Our starting design is a 67-residue minibinder with two helices and many acidic residues. Its target is a flagellar FliJ family protein from Algihabitans, possibly just one domain of it. How does the binder sit? For now we can't say, because the prediction gives it no reliable placement. Every structure and outcome we'll see is computed, and nothing has been measured.

Here is the target: MTGAIENLVRLHRWTLDEKRRLLSDLERLAQRLSNDITLLDEEIASEQEVASRSLEGAVAYPAFVAVAKRRRDKLVESLRAVEAEGEEARMAVQTAFQELKKYELAQAGALKRAKDKAARAEQLVEDELGLELHRRRGQR

And here is the starting binder: DIEDVLELLIEVFKDFLKDNRIDVRFYKIADGASPDEVSELGKERLKELIEIFEDILEDIIEEEEEE

Co-folded model of the target and the binder:
């Protein structure tokens, strides 16, 4: 019985770890997408500076910007999707944590009951020994 | 409580399959990890789960043998 509760705690802890791992992966992906958007914005700014210094740059810049803005829109769309999945994953972590805590409390209660039962049994043995010693002393 | 344990095992398998599919896609994008590295991590997690199930099954078998 105690072993069954312990194994259920292990199973719920394993489940929580899986939910945490997914959340961590989504957070890393969101950070990478955010960084890519930042780098793209820096590239656009750099190409605008080059365009301001030369006729060849000024002629090429509108086509570059049109492509860069389409790419940026795709990155933003991807970031929003990952952030939405991240919110779902965050809720799953919270739920898995609450489930784990329920089984941990059940385990703690079972251990306390086993300790109390053992202590009561030991006291009964000590009381019986004391009664036997008193009886023998009285016979003398 | 056997039925509760089996229901929990089914849910964990379903979540593992979902997470493993999602992790392969996002893990490759986020870290640049190869499919082999992602597959190996998934195998380690599955091995841990199998060990937990084996221990649960052993407890069930021991309870039935006490009849």
């Amino acid at each position: 019985m105690t072993g069954a509760i312990e194994n259920l705690v292990r199973l719920h802890r394993w489940t929580l770890d899986e939910k945490r791992r997914l959340l961590s992966d989504l957070e890393r992906l969101a950070q990478r997408l955010s960084n890519d958007i930042t780098l793209l914005d820096e590239e656009i700014a750099s190409e605008q500076e080059v365009a301001s210094r030369s006729l060849e740059g000024a002629v090429a810049y509108p086509a570059f910007v049109a492509v860069a803005k389409r790419r940026r829109d795709k990155l933003v769309e991807s970031l929003r999707a990952v952030e939405a999945e991240g919110e779902e994953a965050r809720m799953a972590v919270q739920t898995a944590f609450q489930e784990l805590k329920k089984y941990e409390l059940a385990q703690a209660g079972a251990l306390k009951r086993a300790k109390d039962k053992a202590a009561r049994a030991e006291q009964l043995v000590e009381d019986e020994l004391g009664l036997e010693l008193h009886r023998r002393r009285g016979q003398r | 409580d056997i039925e509760d344990v089996l229901e929990l095992l089914i849910e964990v398998f379903k979540d593992f399959l979902k997470d493993n599919r999602i992790d392969v896609r996002f893990y490759k994008i986020a870290d640049g990890a190869s499919p082999d590295e992602v597959s190996e991590l998934g195998k380690e997690r599955l091995k841990e789960l199998i060990e937990i199930f084996e221990d649960i099954l052993e407890d069930i078998i021991e309870e039935e043998e006490e009849e």

## Trial 1: R45D

We begin with R45D, in the binder's second helix, and the predicted verdict is destabilizing for binding. A positive side chain becomes a short negative one on an already acidic binder. Neither version finds a dependable pose, so we have no contacts to explain the loss.

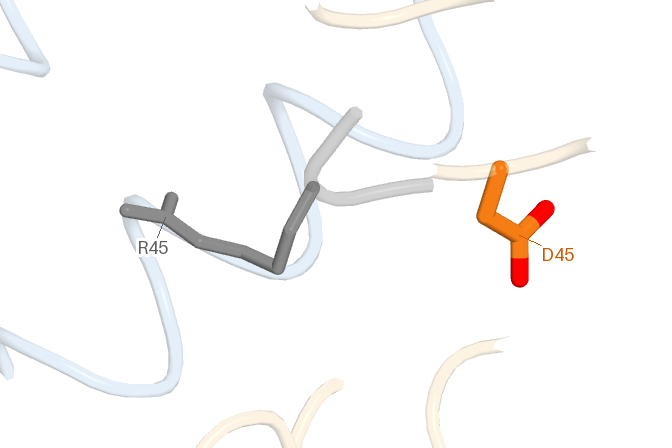
R45D, with the old binder laid onto the new pose, the old side chain gray and the new one orange; target residues, blue in these close-ups, are too distant to appear. Here and below, any dashes link polar atoms that lie close in one sampled model; the text goes by what most predictions agree on, which may be fewer bonds.

## Trial 2: E48K

If we introduce E48K, one turn along, binding is expected to weaken. This charge reversal runs the opposite way, so simply making the binder less negative seems insufficient. The placement stays uncertain, and we keep the starting design.

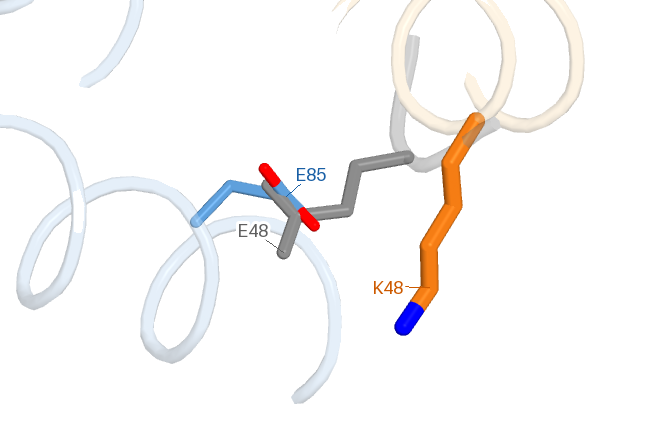
E48K near the target's Glu85, with the old binder laid onto the new pose.

## Trial 3: L49K

Next door, L49K is likely a setback for binding. Lysine puts a charge where there was a hydrophobic side chain, but with neither design settling on the target, we can't point to a lost contact.

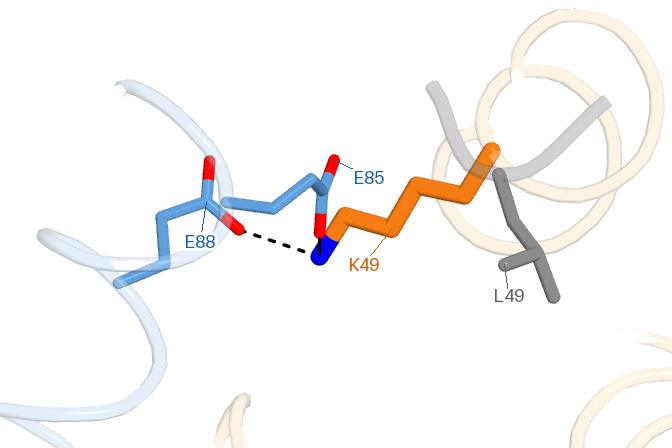
L49K near the target's Glu85 and Glu88, with the old binder laid onto the new pose.

## Trial 4: I50L and D59S

With I50L and D59S together, both in the second helix, predicted engagement of the target intensifies greatly. We now have a pose to read. The binder's Ser59 rests against the target's Ala4 and hydrogen-bonds to its Asn7, while Leu50 makes no consistent contact.

A small, neutral serine may fit there more easily than aspartate, and leucine may favor the helix. Since they arrive together, we can't assign the credit. We carry both forward as the best design so far.

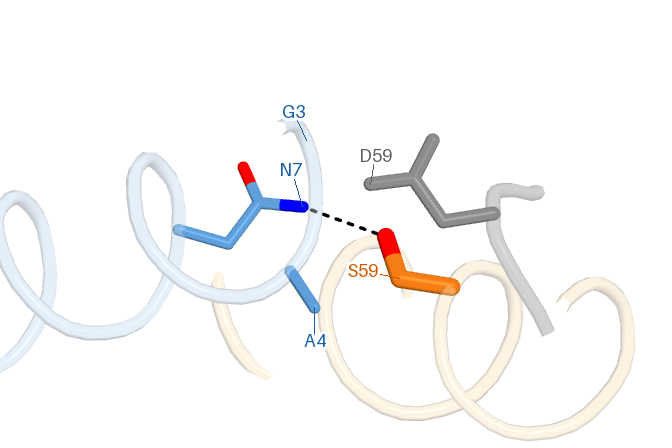
D59S with the target's Gly3, Ala4 and Asn7.

## Trial 5: F26L

Against the best design so far, F26L likely ties on binding. In the first helix, the binder's Phe26 lies against the target's Leu26, Ala81, Val82 and Glu85. The smaller leucine keeps only the target's Leu26, and the binder's Ile22 also leaves Glu85. Apparently that extra reach is dispensable, though with no gain we keep phenylalanine.

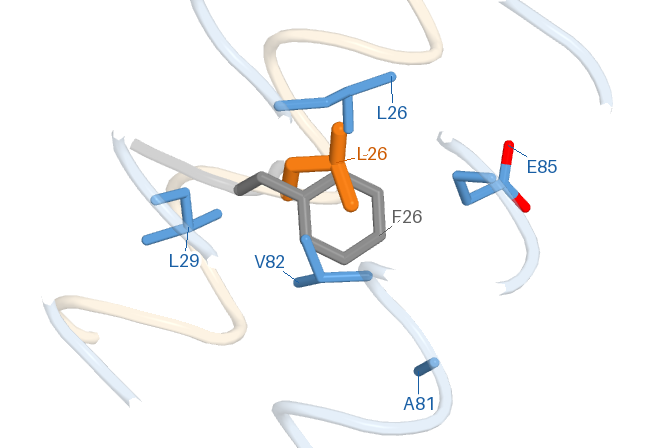
F26L with the target's Leu26, Leu29, Ala81, Val82 and Glu85.

## Trial 6: L49F

For L49F, the computed verdict is destabilizing for binding. The binder's Leu49 sits against the target's Trp14, and phenylalanine touches both Trp14 and Leu11. The binder's Leu9 and Val12 gain contacts nearby, but farther along, its Ile22 loses the target's Glu85 and its Phe26 loses Ala81. Perhaps the bulkier ring disturbs how the helices seat. Touching more of the target locally is no guarantee of a better design.

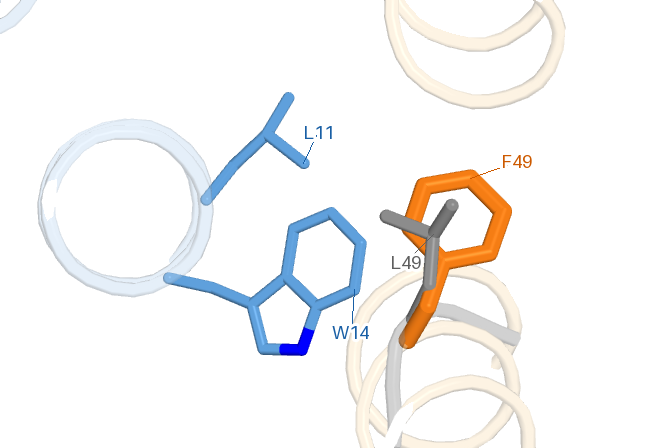
L49F with the target's Leu11 and Trp14.

## Trial 7: L49R

Put in L49R, and binding is predicted to weaken sharply. Leucine's contact with the target's Trp14 gives way to a design with no trustworthy pose at all. Lysine, phenylalanine and arginine have each fared worse here, which suggests a site suited to a nonpolar side chain of moderate size. Leucine stays.

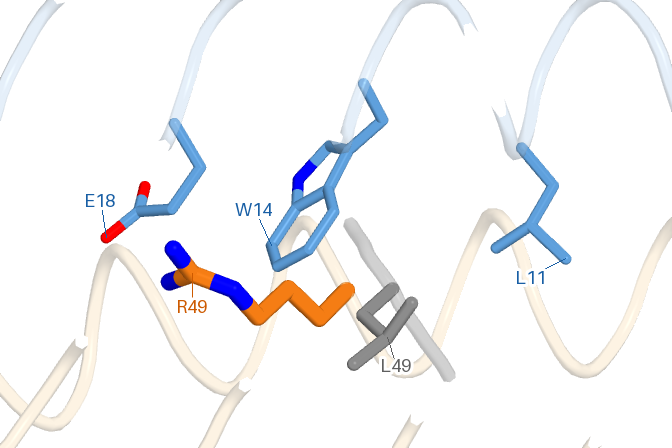
L49R with the target's Leu11, Trp14 and Glu18, the variant laid onto the earlier design's pose.

## Trial 8: N20Q

Back in the first helix, N20Q is likely an improvement in binding. The binder's Asn20 has no regular partner on the target, whereas glutamine, one carbon longer, just grazes the target's Glu18. That reach may help, as may glutamine's greater liking for helices. Gln20 joins the best design so far.

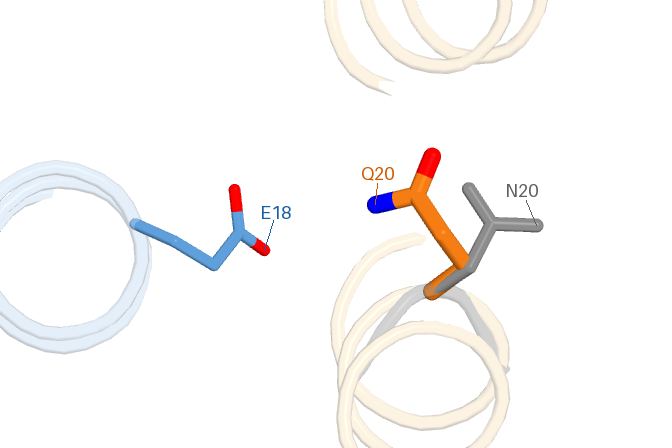
N20Q with the target's Glu18.

## Trial 9: L8F

With L8F, modelled engagement remains essentially unchanged. At this first-helix position, both side chains lean on the target's Leu11. Elsewhere, the binder's Tyr27 gains a hydrogen bond to the target's Arg28, and its Phe53 loses Leu11. Either hydrophobic residue seems to serve, and we retain leucine.

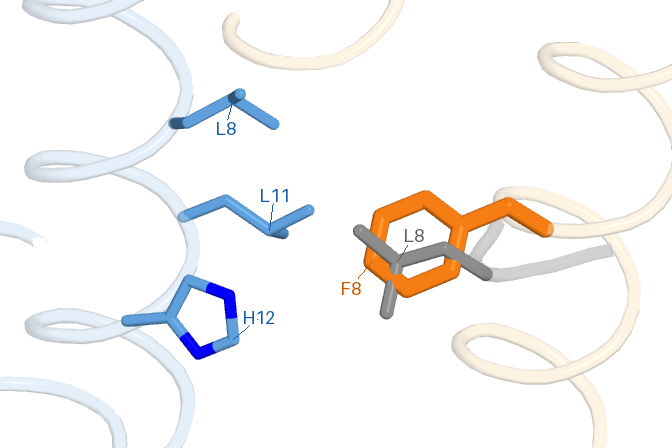
L8F with the target's Leu8, Leu11 and His12.

## Trial 10: D19A

D19A, also in the first helix, likely draws level with the best design so far on binding. The binder's Asp19 forms a salt bridge with the target's Lys19 and lies against Leu22, but it also sits near the negative Glu18. Alanine only brushes Glu18 and Leu22. Giving up an attraction and a repulsion together may roughly cancel out. We leave aspartate in place.

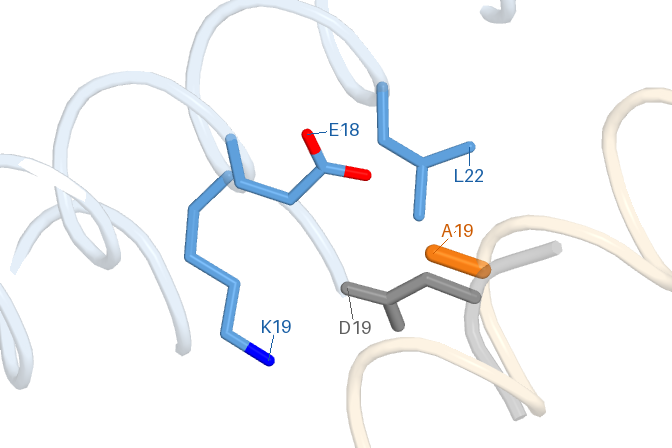
D19A with the target's Glu18, Lys19 and Leu22.

## Trial 11: D55N

Now D55N, in the second helix, where the predicted verdict is neutral for binding. The binder's Asp55 has a backbone hydrogen bond with the target's Asn7 and a salt bridge with Arg10. Asparagine, similar in shape but uncharged, keeps the hydrogen bond and drops the bridge. This design seems to tolerate that, but we don't adopt the mutation.

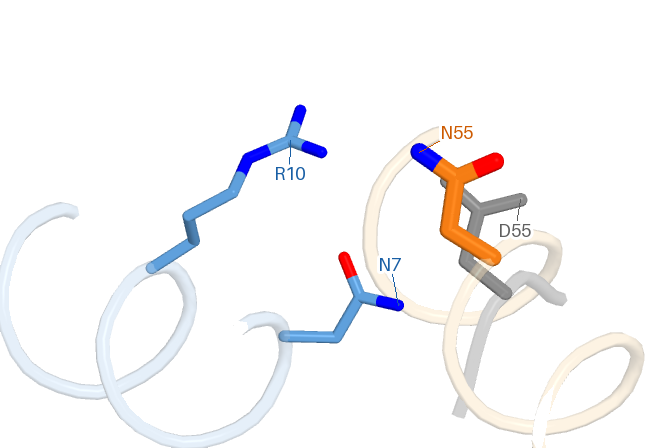
D55N with the target's Asn7 and Arg10.

## Trial 12: V12Q and I52S

If we make V12Q and I52S, one in each helix, binding is expected to weaken substantially. Beforehand, the binder's Val12 touches the target's Leu11, and its Ile52 nestles against Arg10, Leu11 and Trp14. Afterwards the pose shifts: Gln12 lies on Trp14, and Ser52 hydrogen-bonds to Trp14 and Glu18. The binder's Val5 and Leu9 pick up contacts, while its Asp15 and Asp19 lose their salt bridges to the target's Lys19.

The new polar contacts probably can't replace hydrophobic cover over Leu11 and Trp14, though we can't separate the two mutations.

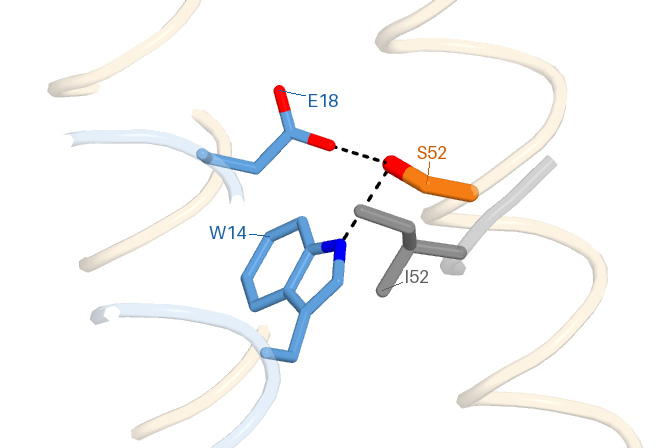
I52S with the target's Trp14 and Glu18, the old binder laid onto the new pose.

## Trial 13: F26Y

F26Y is likely a wash for binding. In the current model, the binder's Phe26 touches the target's Leu29, and tyrosine adds Val82 and Glu85. So leucine and tyrosine have both tied with phenylalanine, suggesting that this patch accepts various sizeable, mostly nonpolar side chains. We stay with Phe26.

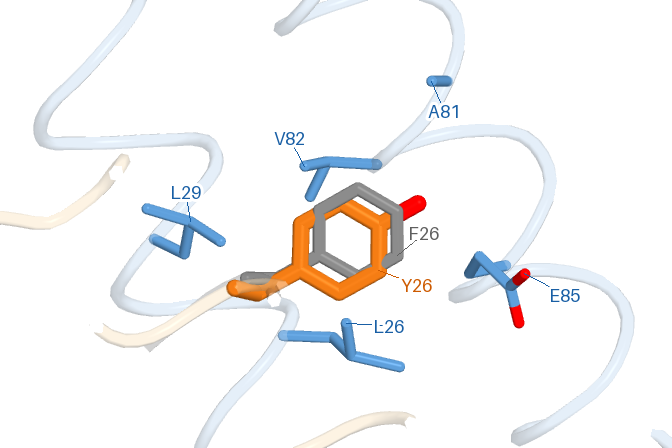
F26Y with the target's Leu26, Leu29, Ala81, Val82 and Glu85.

## Trial 14: Y27R

With Y27R, the next position in the first helix, computed engagement strengthens. Yet neither tyrosine nor arginine holds a lasting contact with the target. What appears is a hydrogen bond elsewhere, between the binder's Gln20 and the target's Glu18. The effect may be indirect, perhaps through charge balance or helix stability, and the contacts don't settle it. We add Arg27 to the best design so far.

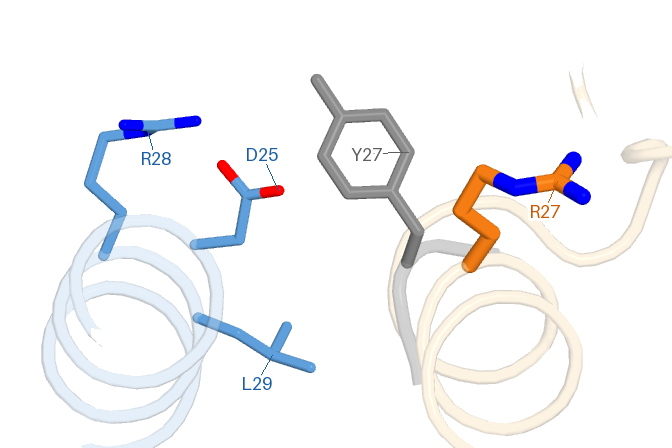
Y27R with the target's Asp25, Arg28 and Leu29.

## Trial 15: D55N

Against this updated design, D55N likely loses on binding. Once again, the backbone hydrogen bond with the target's Asn7 survives and the salt bridge to Arg10 goes. Far away, the binder's Arg27 pairs with the target's Asp25 but also approaches the positive Arg28. The binder's Ala30 gains the target's Leu29, and its Ile29 loses Leu33.

The same mutation tied earlier, so the bridge's value may depend on the rest of the design. We keep Asp55.

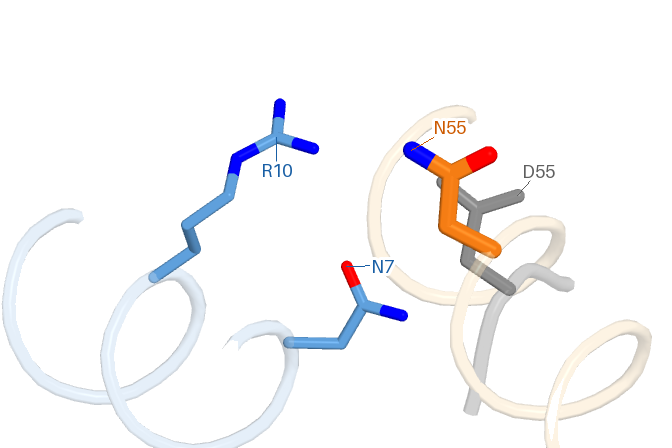
D55N with the target's Asn7 and Arg10.

## Trial 16: G42R

For G42R, in the second helix, the modelled verdict is destabilizing for binding. Neither residue stays in touch with the target. The binder's Ala30 gains the target's Leu29 but loses a backbone hydrogen bond with Arg32, and the binder's Asp19 moves away from the like-charged Glu18. These mixed changes give no clear explanation, though a long side chain might crowd the binder's own fold.

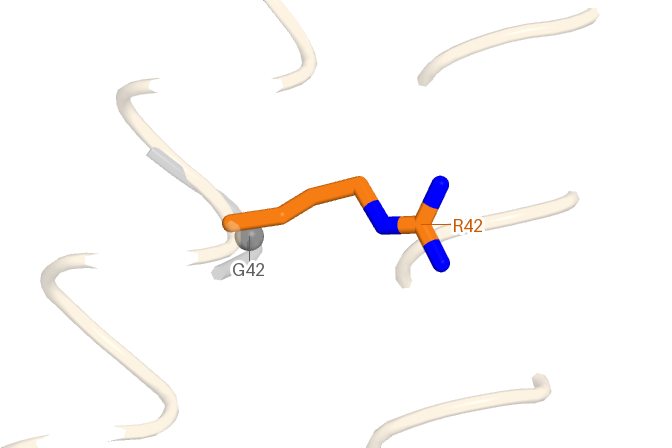
G42R, with no target residue near enough to be drawn.

## Trial 17: I56V

If we introduce I56V, binding is predicted to stay about the same. The binder's Ile56, in the second helix, meets the target's Asn7 and Leu11, while the shorter valine meets Asn7 and Leu8. The binder's Ile60 and Glu63 also reach the target's Ala4, with Glu63 hydrogen-bonding to its backbone. These gains may offset the lost contact with Leu11. We keep isoleucine.

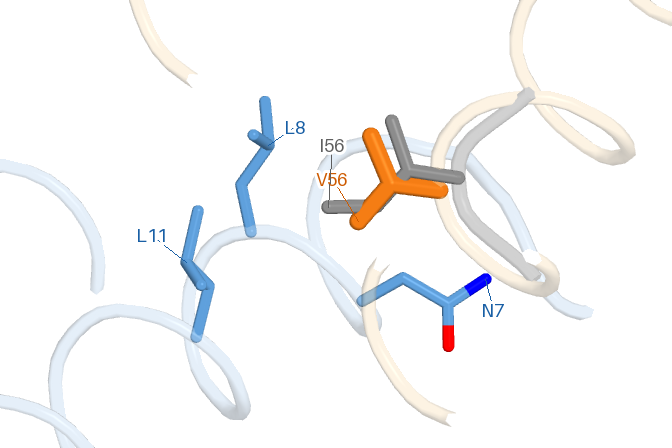
I56V with the target's Asn7, Leu8 and Leu11.

## Trial 18: L9Q and E65A

L9Q with E65A is likely a major setback for binding. The binder's Leu9, in the first helix, only skims the target's Leu11, and glutamine loses even that. Position 65, near the end of the second helix, has no persistent contact either way. Elsewhere, the binder's Glu48 loses its hydrogen bond to the target's Trp14, and its Ile29 leaves Leu33, although a repulsion at the target's Glu18 also goes.

Leu9 may help hold the binder's helices together, but this pair can't tell us which mutation is responsible.

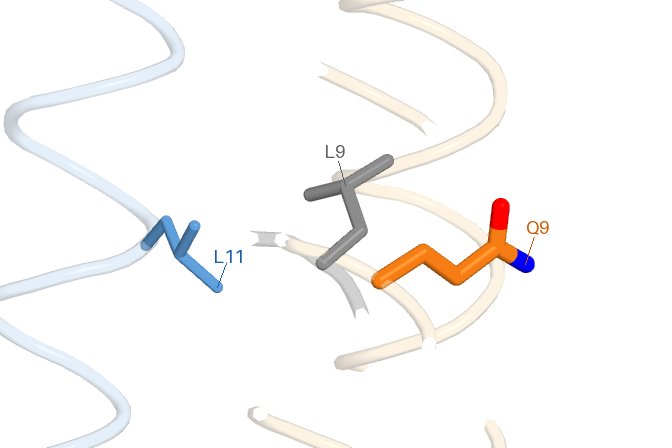
L9Q with the target's Leu11.

## Trial 19: D55Y

With D55Y, predicted engagement wanes. Tyrosine lies against the target's Arg10, giving up aspartate's salt bridge and the backbone hydrogen bond with Asn7. The binder's Val5 gains contacts, but its Val12 and Phe53 lose the target's Leu11, and its Gln20 loses the hydrogen bond to Glu18. Neither asparagine nor tyrosine has beaten aspartate, which suggests that a compact acid suits this spot.

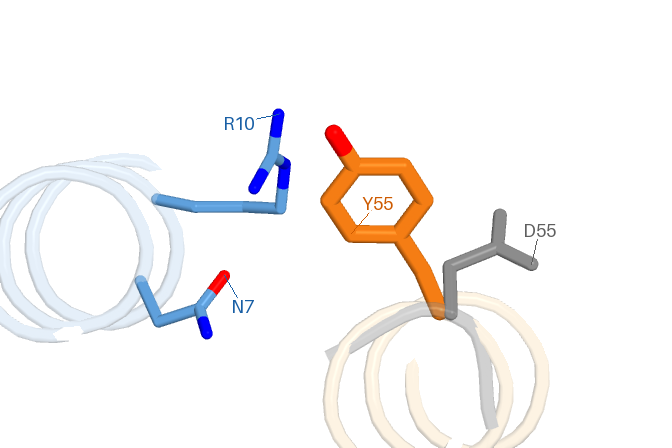
D55Y with the target's Asn7 and Arg10, the old binder laid onto the new pose.

## What this target wants

The best design overall comes from trial 14 and carries N20Q, Y27R, I50L and D59S. Its interface is confidently modelled, and its predicted binding is far better than the starting design's.

Here is its sequence: DIEDVLELLIEVFKDFLKDQRIDVRFRKIADGASPDEVSELGKERLKELLEIFEDILESIIEEEEEE

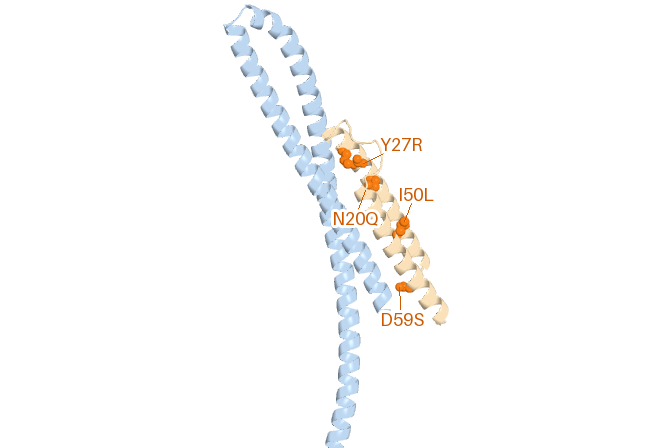
The whole final complex, with the target pale blue, the binder pale orange and the side chains that differ from the start as orange spheres.

The predictions favor hydrophobic cover over the target's Leu11 and Trp14, supplied by the binder's Leu8, Val12, Phe16, Leu49, Ile52, Phe53 and Ile56. Position 49 does best with leucine, while 8 also accepts phenylalanine and 56 accepts valine. Farther along, the binder's Ile22, Phe26 and Ile29 cover a second patch, including the target's Leu22, Leu26, Leu29 and Leu33. There, position 26 takes leucine or tyrosine about equally well.

Around these patches, the models favor matched polar partners: the binder's Asp55 with the target's Arg10, Ser59 with Asn7, and Gln20 with Glu18. The binder's Arg45 also pairs with the target's Glu18, Glu48 with Trp14, and Asp15 with Lys19, though those contacts aren't individually tested in this pose. Leu50, introduced with Ser59, and Arg27 belong to the favored design without steady contacts of their own.

Finally, the predictions argue against a positive charge or an aromatic ring at binder position 49, arginine at 42, and giving up the acid at 55. They also disfavor the paired mutations that turn Val12 and Ile52, or Leu9, polar. Above all, they favor keeping the hydrophobic center intact, because extra contacts alone often bring no predicted gain.